Biochemist: An isoleucine sits near two arginines on one helix of my target, the HTH-type transcriptional repressor YtrA. I have an 80-residue minibinder for that site.

The target is: MKLPIRVSEESREPIYHQIESQIKALIVGGQLSPGTSLPSIRALATELGCSVITTRRAYQNLEIKGFIKTAQGKGTFVREVEDTVQKETKHKAAYDAFRKAISQAEQLGCSREEMQMIFQQLMKEGK

The starting binder is: GKMTEEEFEALLEEAKNVKTLEEYFRIMGIALDDRGPSPENARRFNDYARRIIEAHERGDDFELERLAAEFDRFFEEAVR

A model of the two together, with the target as the first chain:
């Protein structure tokens, strides 16, 4: 399968971290279900145009953190993530997204009160 | 080389599954010595391995990624 991820050499993040972050997000966001087979390290390195060592590092980190497992001779698969880890990962990602949005609004001159009103409006629209 | 294609590919697959870069390069060195033995290849291989492991240990992720890409090209050419 091809993963819907992309890497950039122009990013402020190393490529292994870009790979790791995007796969983690797909897993905790439910786009990659437990038991899903992932591309081999070599196949993913070829698809992304990066080194085998870089891809291996990303997969090793994901495996150490409990997001994937490698069954020798059978491939690499998405694991069931513990509820606590899943909640913490989602919370951190959401926190970072809101932090960036707040920073942008501050640069536009939005007051905290204005941001609160906008946020409440957006929450009502999203149900 | 002495290895069959199946044995060589199995060795490369084993290298992808080891825990440390030191073990990774030990296995890749065996593969190189089978398919591309030469004093020059050995010197370049050892230099890449040392530099990549050092970059990893000091957390220099961009240097590690640059060297890793160079190593992949070197290795593919050496064992072709």
């Amino acid at each position: 399968m091809k993963l819907p991820i992309r890497v950039s050499e122009e990013s402020r993040e190393p490529i292994y971290h870009q790979i790791e972050s995007q796969i983690k997000a797909l897993i905790v966001g439910g786009q990659l279900s437990p038991g899903t087979s992932l591309p081999s390290i070599r196949a993913l390195a070829t698809e992304l145009g990066c080194s085998v060592i870089t891809t291996r590092r990303a997969y090793q980190n994901l495996e150490i953190k409990g997001f994937i497992k490698t069954a020798q001779g059978k491939g690499t698969f998405v694991r069931e993530v513990e509820d606590t880890v899943q909640k913490e990962t989602k919370h951190k990602a959401a926190y970072d997204a809101f932090r960036k949005a707040i920073s942008q609004a501050e640069q536009l001159g939005c007051s905290r009160e204005e941001m609160q009103m906008i946020f409440q409006q957006l929450m009502k629209e999203g149900k | 080389g002495k290895m069959t294609e199946e044995e060589f590919e199995a060795l490369l697959e084993e290298a992808k599954n080891v825990k440390t870069l030191e073990e990774y390069f030990r296995i890749m060195g065996i593969a190189l010595d089978d398919r591309g033995p030469s004093p020059e290849n050995a010197r370049r291989f050892n230099d890449y391995a040392r530099r990549i492991i050092e970059a990893h240990e000091r957390g220099d992720d961009f240097e590690l990624e640059r060297l890793a890409a160079e190593f992949d090209r070197f290795f593919e050419e050496a064992v072709r």

Structural biologist: Every structure and binding change I describe is computed, and none is measured.

Biochemist: In the model, does I to M at position 52 of the binder tighten or loosen the complex?

Structural biologist: It loosens it greatly. I52, in helix 3, only grazes target I53, and with methionine the binder has no reliable placement. The branched side chain may support the binder's own packing.

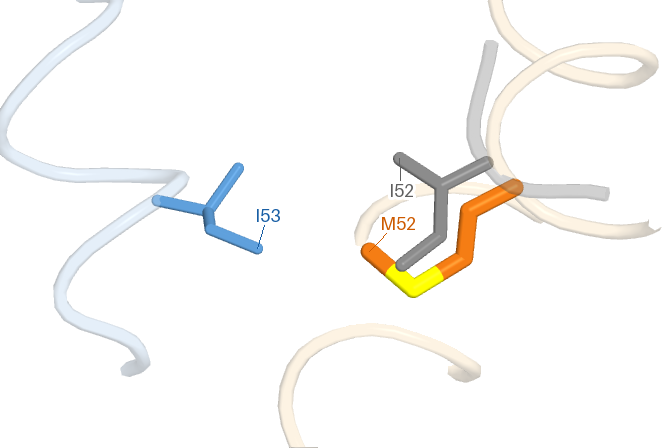
I to M at position 52 beside target I53, with the old side chain gray, the new one orange and the target blue. Only one of the repeated predictions is pictured each time, with dashes for its possible hydrogen bonds; the discussion ignores those that don't recur across predictions.

Biochemist: Will D to E at position 72 let the binder engage more strongly?

Structural biologist: No, far less strongly, by prediction. D72, in helix 4, rests against target S51 and hydrogen-bonds to the backbone of target V52. Glutamate keeps the charge but leaves the docking uncertain, so its extra carbon may overshoot that backbone.

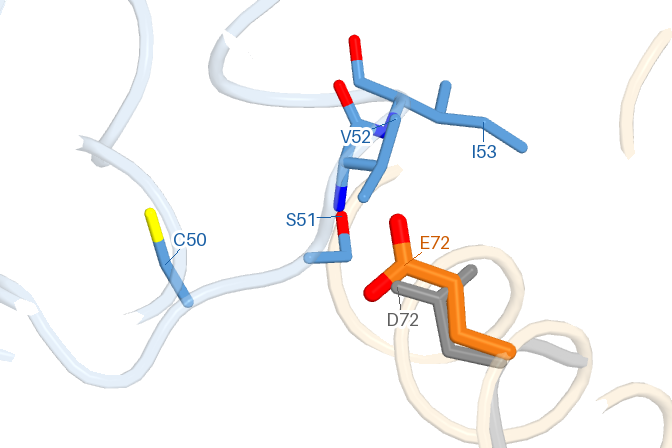
D to E at position 72, overlaid on the earlier pose, near target S51 and V52.

Biochemist: Would ordering T to Y at position 20 give me a better binder?

Structural biologist: No, a much worse one is predicted. T20 lies in a loop and brushes target R56. The candidate finds no dependable fit, perhaps because the loop cannot accommodate a ring.

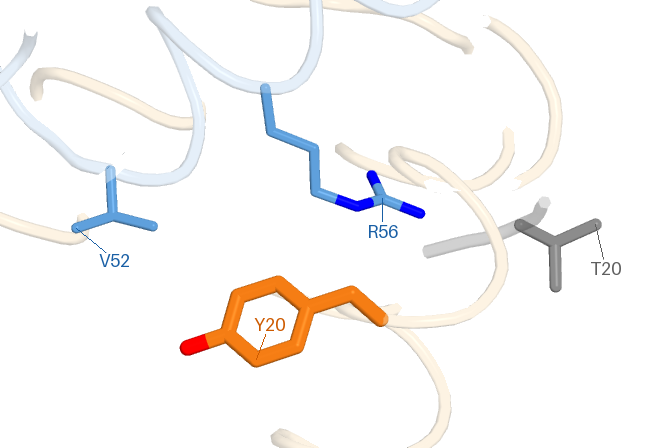
T to Y at position 20, overlaid on the earlier pose, near target V52 and R56.

Biochemist: Should I expect E to D at position 65 to boost binding?

Structural biologist: No, expect a decline. From helix 4, E65 lies against target P14, I15 and T54 and hydrogen-bonds to the backbone of I15 and Y16. Aspartate gives no trustworthy arrangement and is probably too short to reach those partners.

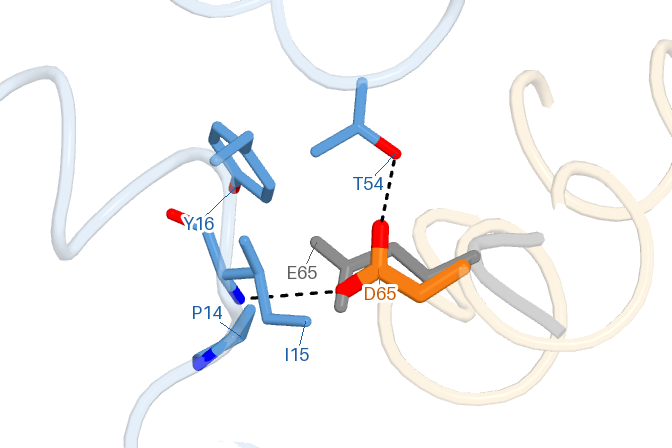
E to D at position 65, with target P14, I15, Y16 and T54.

Biochemist: What is the expected affinity change for T to W at position 20?

Structural biologist: A large decrease. Threonine's light touch on target R56 gives way to an unresolved complex. Tryptophan and tyrosine fare alike, suggesting that aromatic bulk suits this loop position poorly.

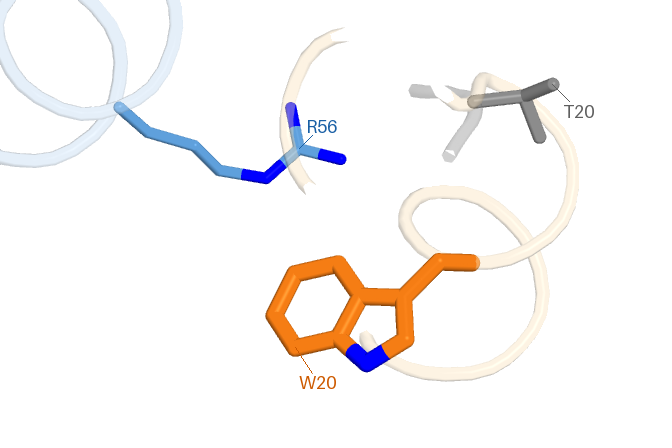
T to W at position 20, overlaid on the earlier pose, near target R56.

Biochemist: Does Y to L at position 24 tighten or loosen the modelled complex?

Structural biologist: It loosens it sharply. Y24, in helix 2, presses against target I53 and R56, while the leucine candidate cannot be placed with confidence. A broad ring can probably cover both side chains where leucine cannot.

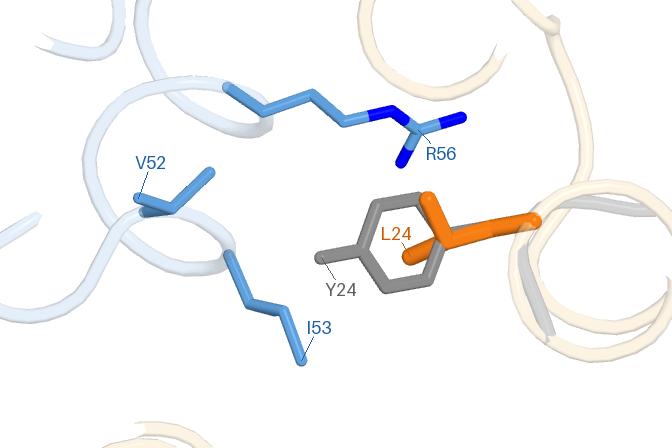
Y to L at position 24, overlaid on the earlier pose, near target V52, I53 and R56.

Biochemist: Will L to W at position 64 strengthen engagement?

Structural biologist: No, predicted engagement is far weaker. L64, in helix 4, just reaches target I53 and R57. Tryptophan yields no convincing complex, possibly because it crowds the target helix.

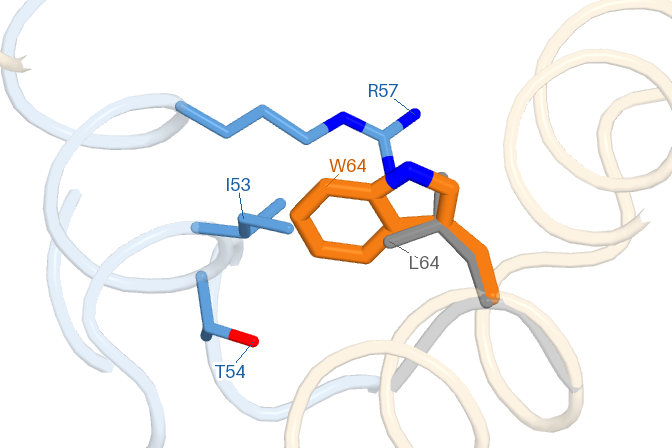
L to W at position 64, overlaid on the earlier pose, near target I53, T54 and R57.

Biochemist: Would D to L at position 72 give me a better binder?

Structural biologist: No, a worse one in the model, with uncertain docking. Leucine cannot reproduce aspartate's hydrogen bond to the target V52 backbone, beside S51. Together with the glutamate result, this suggests that both polarity and length matter.

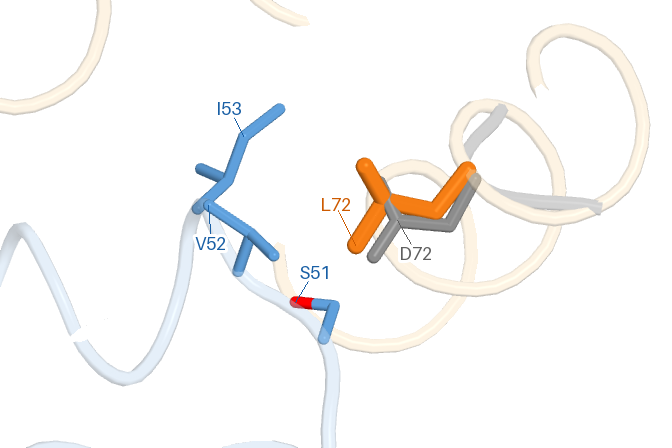
D to L at position 72, overlaid on the earlier pose, near target S51, V52 and I53.

Biochemist: Should I expect a boost from A to T at position 69?

Structural biologist: Yes, a boost is predicted. Both residues only skim target S51 from helix 4, so the local contacts don't explain it. Elsewhere, binder I52 now settles against target I53, which may contribute. This candidate becomes the working design, the one further replacements build on.

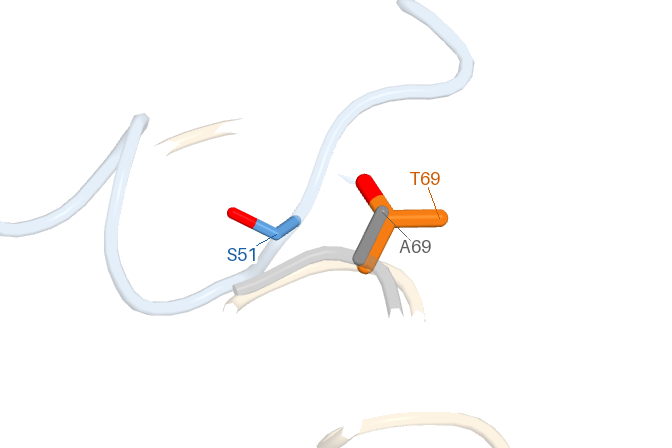
A to T at position 69, with target S51.

Biochemist: What affinity change is expected for L to Y at position 21?

Structural biologist: A large decrease. L21, in helix 2, lightly touches target I53 and R56. With tyrosine the binder's position is unclear, and the ring may be too large for that space.

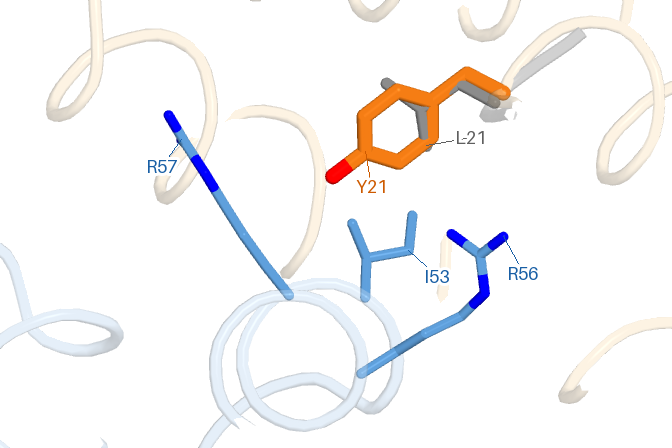
L to Y at position 21, with target I53, R56 and R57.

Biochemist: In the model, does K to T at position 19 tighten or loosen the complex?

Structural biologist: It loosens it severely, leaving no reliable arrangement. In the working design, this loop lysine scarcely meets target R56 and Q60, so contacts explain little. Threonine's branching might disfavor the loop's shape.

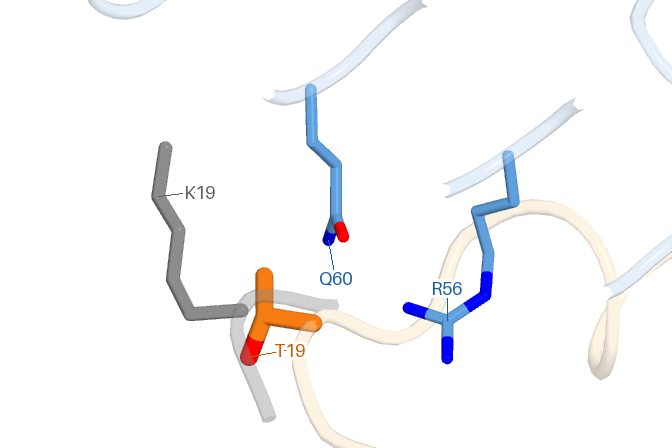
K to T at position 19, with target R56 and Q60.

Biochemist: Will V to S at position 18 let the binder engage more strongly?

Structural biologist: Yes, more strongly, by prediction. This loop residue keeps the hydrogen bonds from its backbone to target R56 and Q60, and serine's hydroxyl adds one to R56. A small polar group probably suits that arginine better than valine does. S18 joins T69 in the working design.

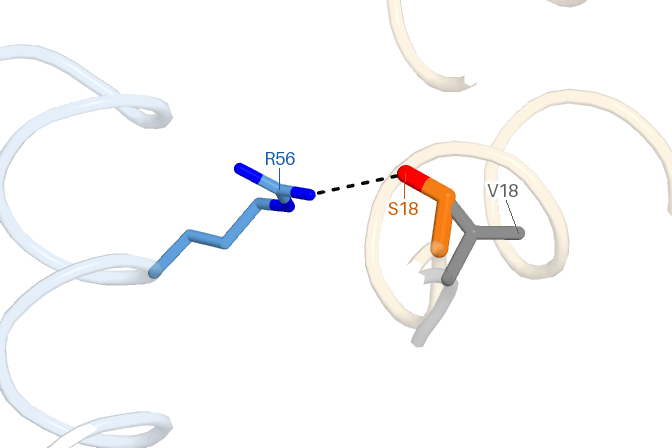
V to S at position 18, with target R56.

Biochemist: Would ordering K to F at position 16 give me a better binder than I have now?

Structural biologist: Yes, a better one is predicted. K16, in helix 1, lies against target I41 and V52. Phenylalanine lies against R42 and V52, and its backbone still bonds to target R56. The ring may help by offering a flat, uncharged surface to R42.

Other contacts shift too, and may share the credit. Binder L21 and F25 close onto target I53, and binder F62 leaves target E13. Binder E65 gives up target P14 and its bond to the I15 backbone, gaining one to the S51 backbone. The working design takes on F16.

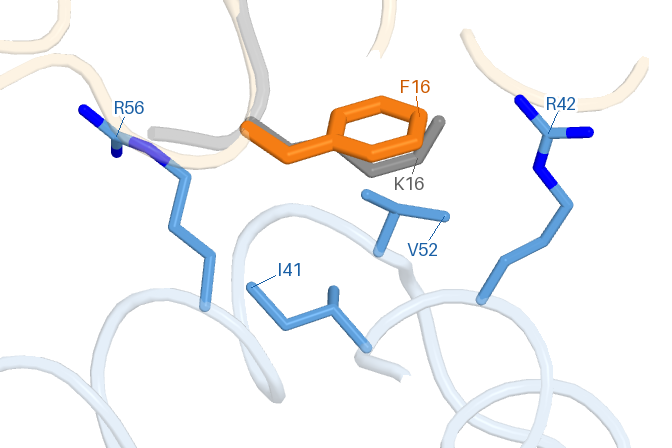
K to F at position 16, with target I41, R42, V52 and R56.

Biochemist: Should I expect L to E at position 21 to boost binding?

Structural biologist: No, expect a steep decline. Glutamate forms a salt bridge with target R56, but both this position and binder F25 lose their packing against target I53. Binder E65 moves from target S51 back to P14 and the I15 backbone, and binder L64 meets target R57. The new charge pair apparently cannot repay the lost hydrophobic cover. Given the tyrosine result, this position seems to favor a nonpolar side chain of moderate size.

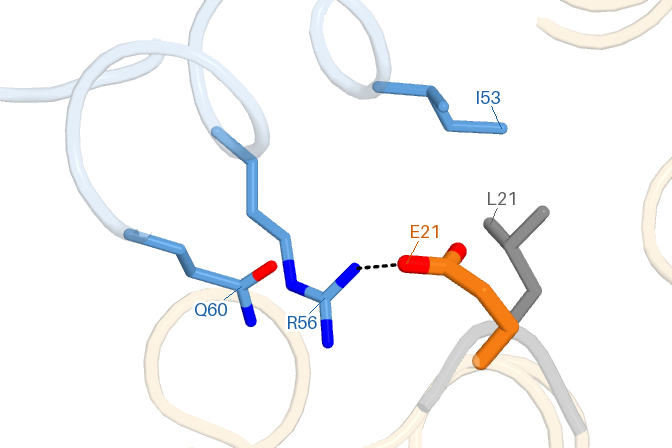
L to E at position 21, with target I53, R56 and Q60.

Biochemist: What is the expected affinity change for D to L at position 61?

Structural biologist: A decrease. D61, in helix 4, touches target P14 and forms a salt bridge with target R57. Leucine keeps P14 and adds target Y16, but forfeits the bridge. Binder H56 gains a hydrogen bond to R57, and binder F62 and E65 regain target E13 and P14, respectively. However, E65 loses its hydrogen bonds to target S51 and T54. The polar losses probably outweigh the gains.

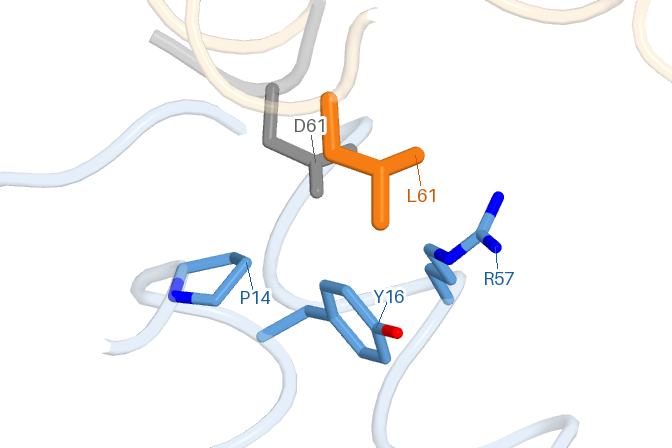
D to L at position 61, with target P14, Y16 and R57.

Biochemist: Does G to S at position 1 tighten or loosen the complex?

Structural biologist: Neither; the modelled complex is essentially unchanged. At the binder's N-terminus, neither residue makes lasting contact with the target. The working design keeps glycine.

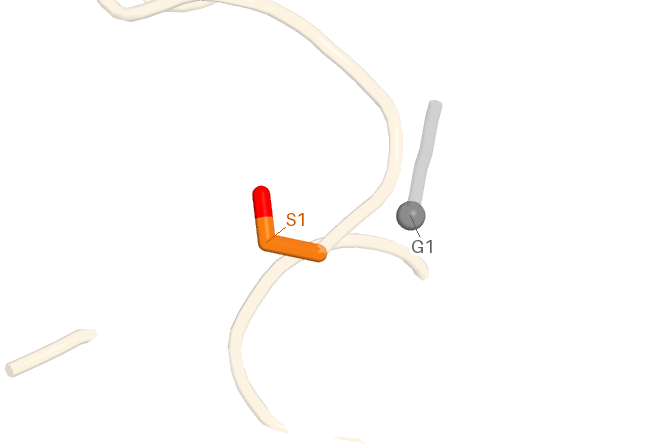
G to S at position 1, with no target residue near enough to draw.

Biochemist: Which design comes out best overall?

Structural biologist: The one combining A to T at position 69, V to S at position 18 and K to F at position 16. Its predicted binding is far better than the starting binder's, and its interface is modelled with confidence.

Its sequence is: GKMTEEEFEALLEEAFNSKTLEEYFRIMGIALDDRGPSPENARRFNDYARRIIEAHERGDDFELERLATEFDRFFEEAVR

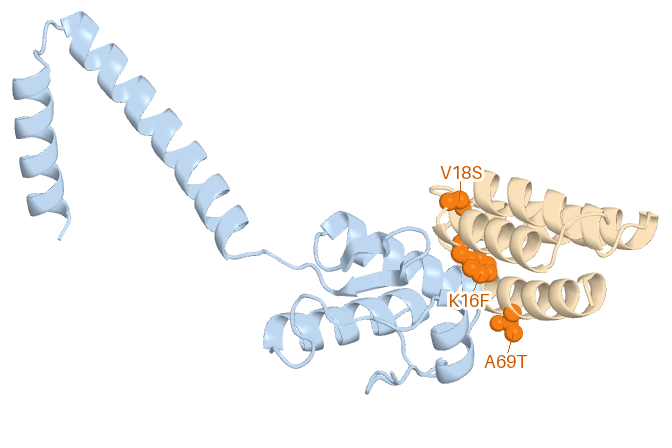
The whole final complex, with the target pale blue, the binder pale orange and the side chains that differ from the start as orange spheres.

Biochemist: What does this target want from a binder?

Structural biologist: The predictions favor hydrophobic cover around target I53, supplied by binder L21, Y24, F25, I52 and A68, with a ring at 24 and a medium aliphatic side chain at 21. They also favor a loop that hydrogen-bonds to target R56 through the backbones of S18 and T20 and the small hydroxyl of S18, whose backbone also reaches target Q60. Aromatic F16 covers target R42 and V52. Threonine is preferred to alanine at binder position 69, for unclear reasons.

Around that center, the favored binder residues are acids: E9 pairs with target R42 and D61 with target R57, long E65 reaches target S51 and T54, and short D72 meets the target V52 backbone.

The predictions argue against changing acid length at 65 or 72, trading the acids at 61 or 72 for leucine, and placing large rings at 20, 21 or 64. They also disfavor threonine at 19, leucine at 24, methionine at 52, and a salt bridge at 21 bought at the cost of packing against target I53.